# Shaping a nanobody against a transposon-transfer assisting protein

The target is a transposon-transfer assisting protein from Bacillota, or possibly one domain of it. The binding site is largely helical, with hydrophobic side chains lying near acidic ones.

Target sequence: MMEFTHDEKILILIYQTGTRKDLIETLEQMKAQLDYDETELKEMSESLLLKLNRMSDKEFDGLCFYPDI

Starting nanobody: QVQLVESGGGLVQTGGSLRLSCAASGRTVRIALVGWFRQAPGKEREFVSSIFWVNRNTFYANSVKGRFTISRDNAKNTVYLQMNSLKAEDTAVYYCAALTVLRLLSGLPDEYDYWGQGTQVTVSS

A model of the two together, with the target as the first chain:
């Protein structure tokens, strides 16, 4: 099972609109808009994108996200 | 820095409608969530509605469900609150507020990072 950190789960809550591919596209678009000094959000987004790119659509669709907010 | 400016308040009769706008500017990529709050004289500020900035999932206080609709225009970085079937008890100063991604990640989401100056809504019979 692919593990996401707490921070990565929150990013998914914020940016997920449907499929794994939609989430990847949204994160890439957000990352491209970051200024050079927004390194924390950039690094978190890159970590999540690596995990999303390594998983299949089926693996992603099987996950349940209940962030602890 | 994120700046928020509310507009669209005014005087309206009961049963009427009003649309509030919250224009966001600055580093809007930082925004996770925008909320509307209101405060009537002598009362505590209360939650009205919120919308996730990107995926646009929405939330409403029970007192406004079915009457108010929150939405976002991606092209203008603007959040709207459409208020229909207005009642006297909706009279208040309405504030928009933004919660940043990093604030939400910190686990202390009970305090929004940026606030507008407010817009008065007055509902008269």
């Amino acid at each position: 099972m692919m593990e996401f950190t707490h921070d990565e789960k929150i990013l998914i809550l914020i940016y997920q609109t449907g499929t794994r591919k939609d989430l990847i596209e949204t994160l890439e678009q957000m990352k491209a808009q970051l200024d050079y000094d927004e390194t924390e959000l950039k690094e978190m987004s890159e970590s999540l994108l690596l995990k999303l790119n390594r998983m299949s659509d089926k693996e992603f669709d099987g996950l349940c996200f209940y962030p602890d907010i | 820095q994120v700046q928020l400016v509310e507009s669209g308040g005014g005087l309206v009769q009961t049963g009427g409608s009003l649309r509030l706008s919250c224009a966001a500017s600055g580093r809007t990529v930082r925004i996770a969530l925008v909320g509307w709050f209101r405060q009537a004289p002598g009362k505590e500020r209360e939650f009205v509605s919120s919308i996730f900035w990107v995926n646009r999932n929405t939330f409403y206080a029970n007192s406004v469900k079915g009457r108010f609709t929150i939405s976002r225009d991606n092209a203008k970085n603007t959040v709207y609150l459409q208020m229909n079937s207005l009642k006297a008890e909706d009279t208040a100063v309405y504030y928009c507020a933004a919660l940043t991604v990093l604030r939400l990640l910190s686990g202390l989401p009970d305090e929004y990072d940026y606030w507008g100056q407010g817009t008065q809504v007055t509902v008269s019979s």

Both chains are numbered sequentially, and all substitutions are in the nanobody, whose binding loops are CDR1, CDR2 and CDR3. The structures are modeled, and their effects on binding are estimates that no experiment has tested.

## Contacts across the three loops

Step 1. What happens with R30L in CDR1 and L104F in CDR3?

Result: Predicted binding is improved, and both are carried forward. Leucine gives up arginine's salt bridge to target E38 but still rests against it. Phenylalanine keeps target I10 and I14 and adds L13 and I69. Broader hydrophobic contact may help, though neither substitution is tested alone.

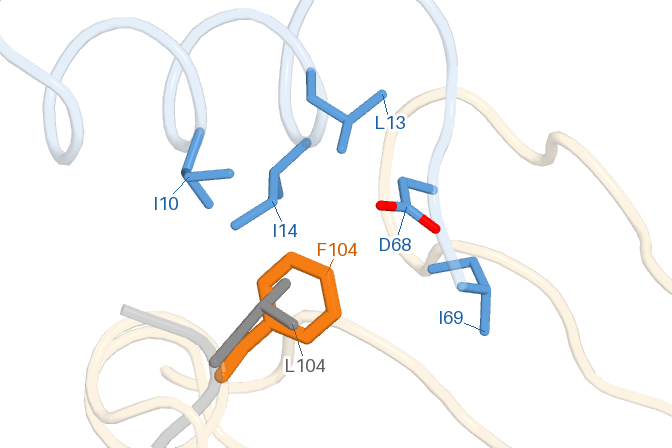
L104F beside target I10, L13, I14 and I69, with the old side chain gray, the new one orange and target residues blue. Here and below, any dashes link polar atoms that lie close in one sampled model; a bond that most other predictions lack is treated as absent in the text.

Step 2. What does N55P do in CDR2?

Result: It brings a predicted loss. Asparagine hydrogen-bonds to the target backbone at L13, I14 and Q16, whereas proline simply leans on I14. Proline's inability to donate a hydrogen bond probably contributes.

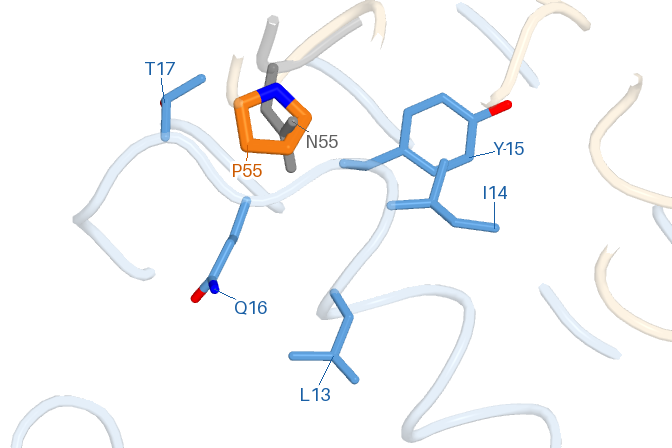
N55P beside target L13, I14 and Q16.

## CDR1 and the surface around target Q33

Step 3. How does V29M fare?

Result: It is predicted to improve binding and joins the best design so far. Methionine retains valine's contacts with target M30 and Q33, reaches Q29, and adds backbone hydrogen bonds with Y15 and Q33. Binder L30 also settles against target M30 and L34, although CDR2 loses some contacts. A long, flexible side chain seems to seat CDR1 more closely.

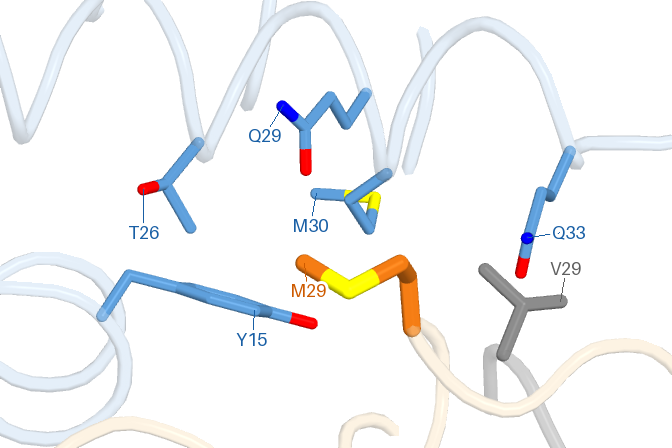
V29M among target Y15, Q29, M30 and Q33.

Step 4. What about M29N?

Result: Predicted binding is greatly reduced. Asparagine only grazes target Q33, and the newly gained CDR1 contacts vanish. It is probably too short and polar to replace methionine.

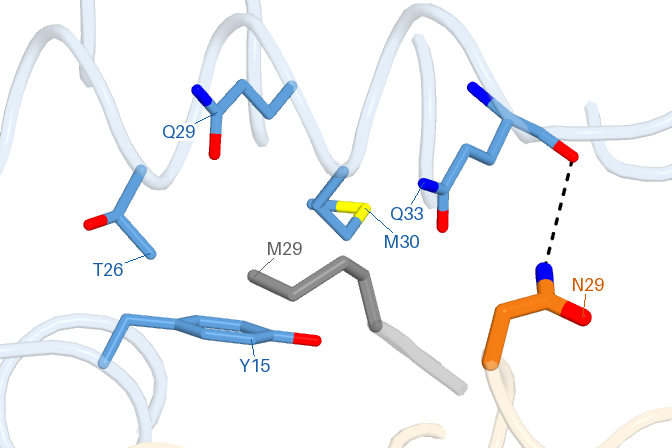
M29N among target Y15, Q29, M30 and Q33.

Step 5. And M29F?

Result: This scores far below the best design so far. Phenylalanine meets target Q33 but loses Q29, M30 and the backbone hydrogen bonds. Hydrophobicity alone appears insufficient, perhaps because a rigid ring cannot follow methionine's path.

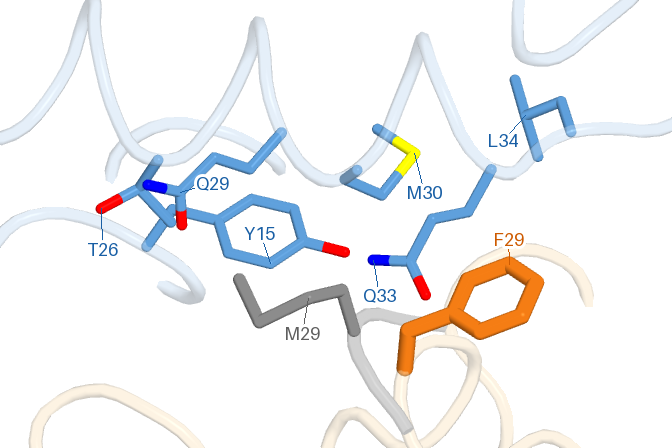
M29F near target Q29, M30, Q33 and L34.

Step 6. What follows from R27S with L30H?

Result: The predicted loss is large. Serine forfeits arginine's salt bridges to target D35 and E38 and its hydrogen bond to the Q33 backbone. Histidine trades hydrophobic contact with target M30 and L34 for a hydrogen bond to E38. Either could be responsible.

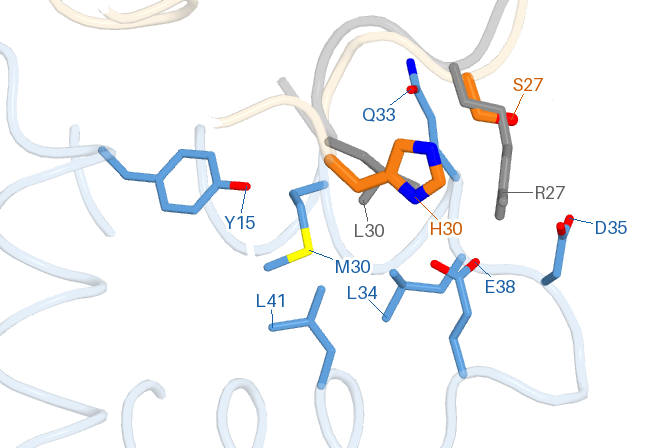
R27S and L30H near target M30, L34, D35 and E38.

## CDR1, CDR2 and the stretch around target I14

Step 7. How do R27Y and N55Y compare with the best design so far?

Result: They score below it. Binder Y27 stays against target Q33 but cannot form salt bridges. Binder Y55 replaces a hydrogen bond to the target's L13 backbone with packing against L13 and Q16 and a backbone hydrogen bond to I14. These additions apparently fail to compensate.

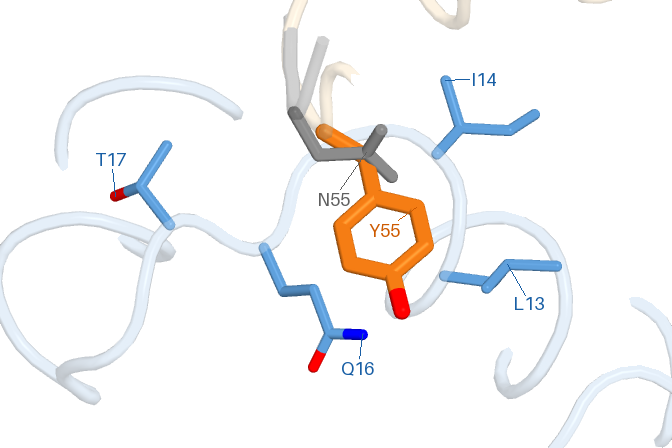
N55Y beside target L13, I14 and Q16.

Step 8. What if V54T accompanies N55E?

Result: The design is less likely to bind, by the model. Threonine keeps target Y15, exchanges T26 for T17, and hydrogen-bonds to the I14 and Q16 backbone. Glutamate loses asparagine's bond to target L13 and finds no lasting partner, which may outweigh those additions.

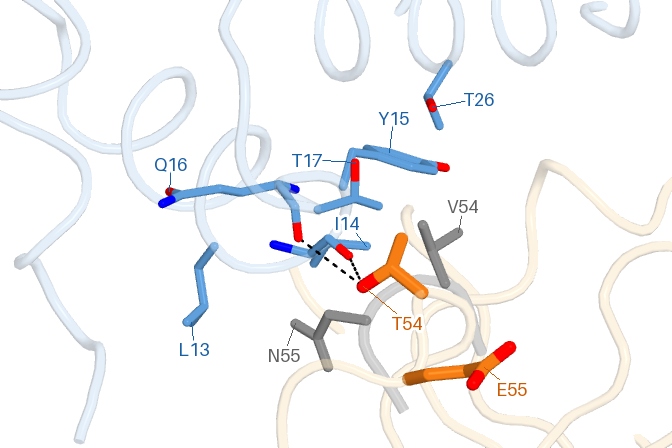
V54T and N55E near target L13 through T17 and T26.

Step 9. Where do G26Y and A32R lead?

Result: Predicted binding is reduced. Binder position 26 remains unengaged, and arginine meets target I14 as alanine does. Elsewhere, CDR3 contacts shift and CDR2 loses its hold on target T26 and L13, so the cost may be indirect.

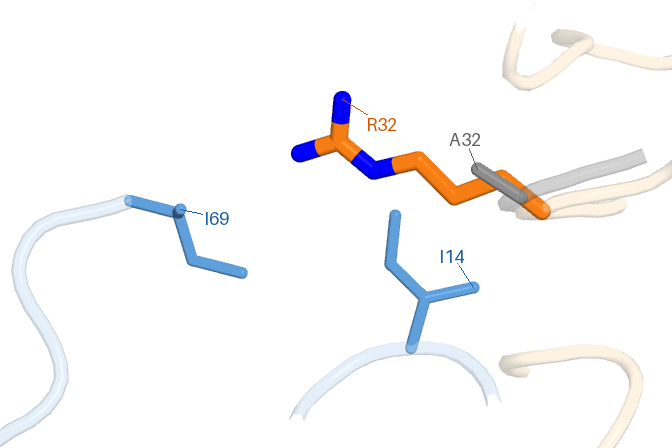
A32R beside target I14 and I69.

## CDR1 and CDR3 along the helices and acidic loop

Step 10. What comes of M29N with L105H?

Result: There is a large predicted loss. Asparagine again gives up methionine's close contacts. Leucine lies against target D7, I10 and M44, whereas histidine merely brushes H6 and I10. Since M29N alone is very costly, histidine's share is uncertain.

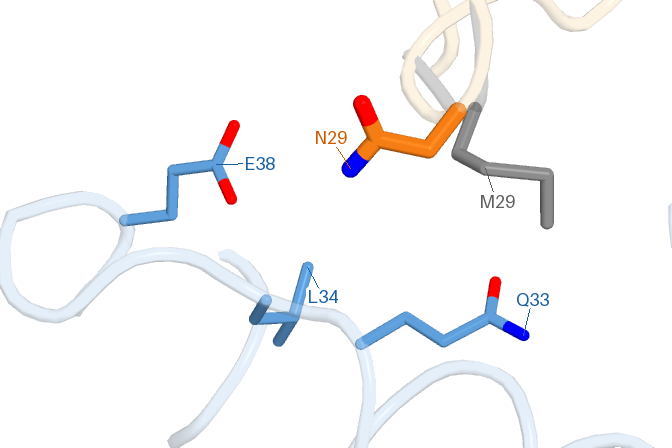
M29N near target Q33, L34 and E38, with the old binder laid onto the new pose.

Step 11. How about F52L with L105Q?

Result: Predicted binding is essentially unchanged, and neither is kept. Binder F52 has little contact to lose. Glutamine leaves leucine's patch for target E38 and E40 and hydrogen-bonds to the L41 backbone. Rearranged CDR3 contacts may offset what is lost.

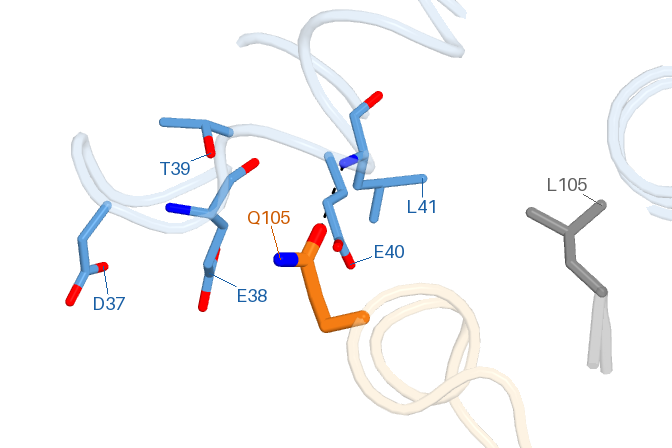
L105Q near target E38, E40 and L41, with the old binder laid onto the new pose.

Step 12. What do G26L and L30E do?

Result: They are predicted to impair binding severely. Binder L26 finds no stable partner. Glutamate keeps target L34 but loses M30 and sits close to E38, so repulsion between negative charges is a likely cause.

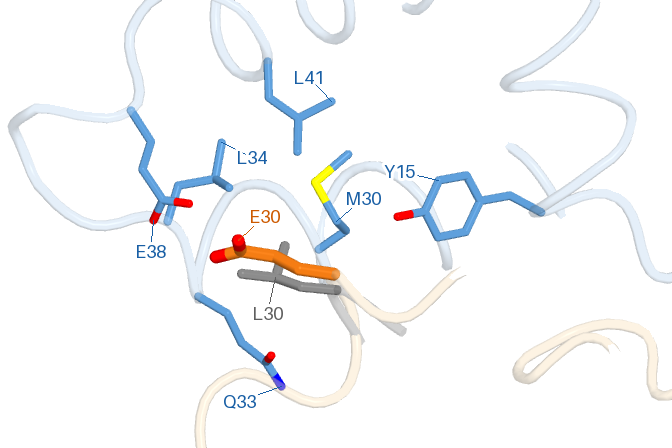
L30E beside target M30, L34 and E38.

Step 13. What is the effect of R27K?

Result: It scores about level with the best design so far, and arginine stays. Lysine loses the contacts with target Q33 but preserves the salt bridges to D35 and E38, suggesting that positive charge matters most here.

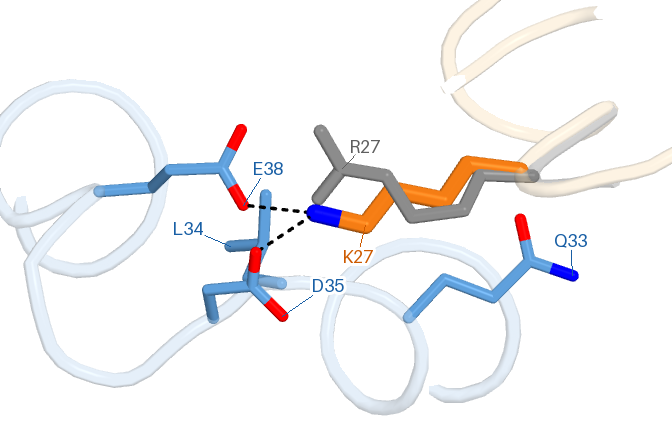
R27K beside target Q33, D35 and E38.

Step 14. What happens when M29T is paired with L105H?

Result: The design is much less likely to bind, by the model. Of methionine's target partners, threonine retains only Q33, while histidine loses target D7 and M44 and scarcely reaches I10. Both loops appear to loosen.

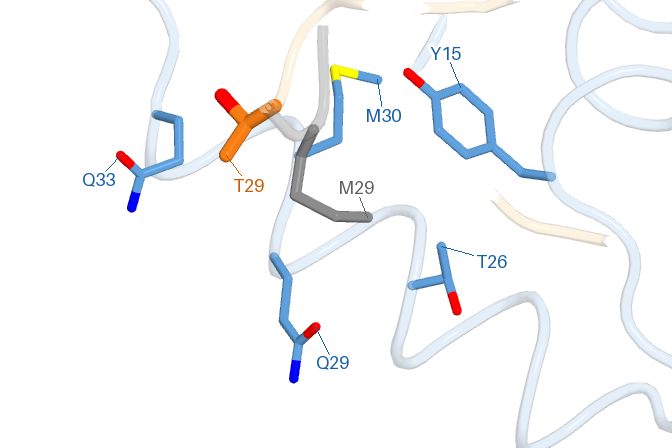
M29T among target Y15, Q29, M30 and Q33.

Step 15. What if neighbors trade side chains, through F104L and L105F?

Result: This gives a predicted gain, and both are carried forward. Binder L104 loses target I69 and only skims I10 and I14. Binder F105 keeps target D7, I10 and M44 and adds L11 and L41. The ring plausibly fills this hydrophobic patch better, though the swap does not isolate its effect.

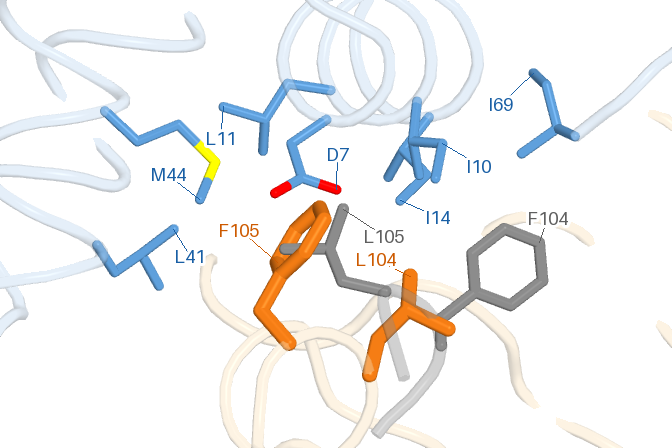
F104L and L105F among target D7, I10, L11, I14, L41 and M44.

Step 16. How does the model respond to G26D?

Result: Predicted binding is about the same, so glycine remains. Its faint contact with target Q33 disappears and aspartate makes no lasting replacement, consistent with a peripheral position.

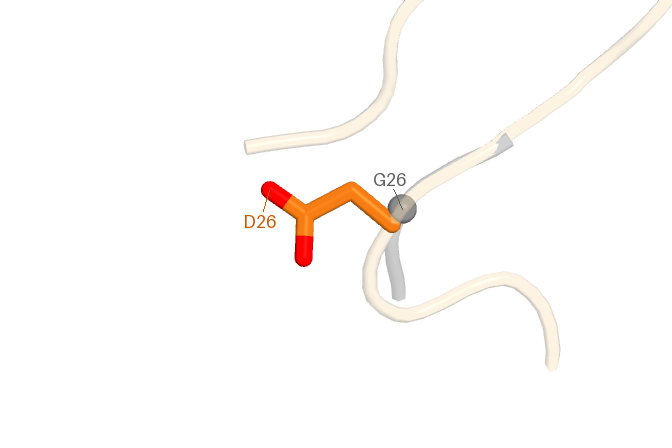
G26D, with no target residue close enough to draw.

Step 17. And G26R together with R27G?

Result: The pair is predicted to impair binding. Glycine loses the salt bridges to target D35 and E38, and the relocated arginine does not recover them. The charge apparently needs precise placement.

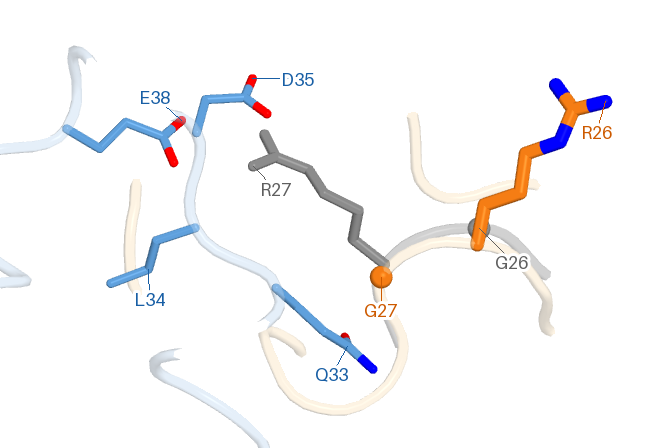
G26R and R27G with target Q33, D35 and E38.

Step 18. What do V101M and F105N bring?

Result: They score below the best design so far. Methionine adds target I14 to valine's contacts with Y15 and L41. Asparagine only brushes target E40, L41 and M44, so losing the ring's broad contact is the likelier cause.

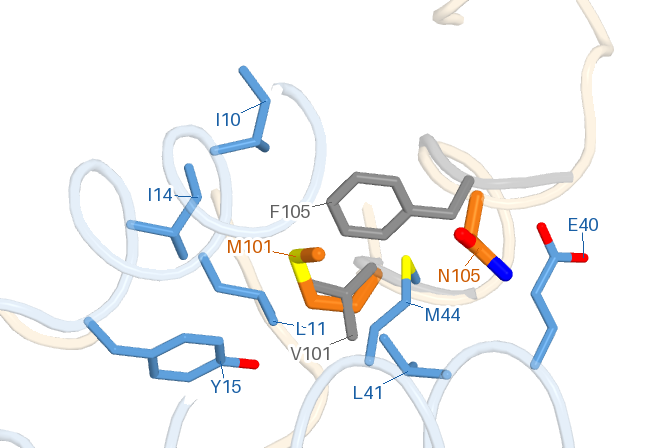
V101M and F105N near target I14, Y15, L41 and M44.

Step 19. How does L30E fare alongside F105L?

Result: Predicted binding is sharply reduced. Glutamate loses leucine's contacts with target M30, Q33 and L34, and binder R27 and T28 lose hydrogen bonds to Q33. Binder L105 retains only target D7 and I10. Both changes may contribute.

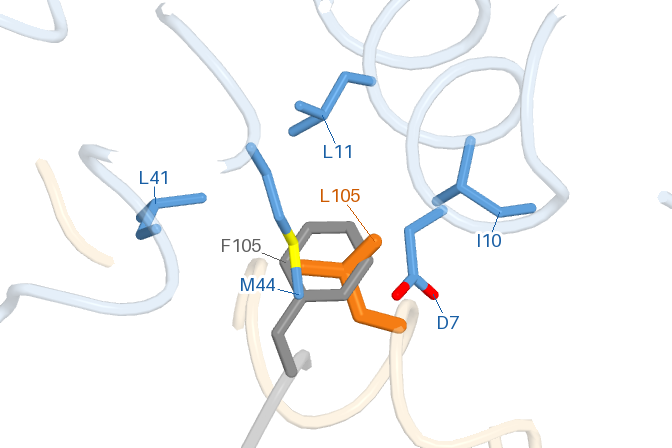
F105L among target D7, I10, L11, L41 and M44.

## The whole interface

The best design overall comes from step 15 and carries V29M, R30L and L105F, with position 104 back at leucine. It scores far above the start, and its interface is predicted with confidence.

Final sequence: QVQLVESGGGLVQTGGSLRLSCAASGRTMLIALVGWFRQAPGKEREFVSSIFWVNRNTFYANSVKGRFTISRDNAKNTVYLQMNSLKAEDTAVYYCAALTVLRLFSGLPDEYDYWGQGTQVTVSS

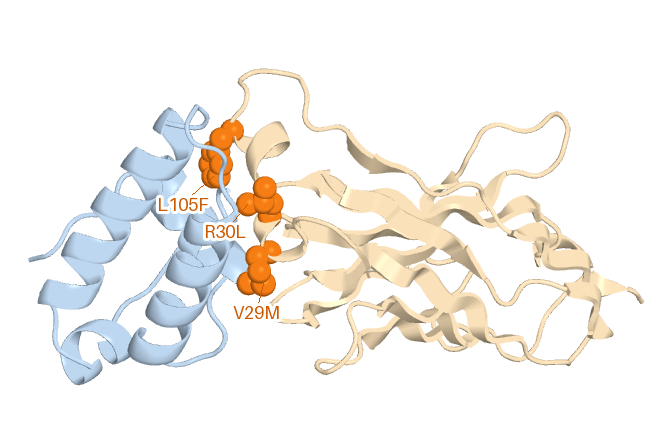
The final complex, with the target pale blue, the binder pale orange and side chains that differ from the start as orange spheres.

What does this target want from a binder? In CDR1, the predictions favor arginine or lysine at 27, facing target D35 and E38; flexible methionine at 29, against target Q29, M30 and Q33; and leucine at 30, over target M30 and L34. In CDR2 they favor asparagine at 55, bonding to the target backbone. In CDR3 they favor phenylalanine at 105, spanning target I10, L11, L41 and M44, with leucine beside it at 104.

Single substitutions argue against asparagine or phenylalanine at binder position 29 and proline at 55. Paired substitutions suggest, less directly, avoiding an uncharged residue at 27, asparagine at 105 and especially glutamate at 30, next to the target's own negative charge.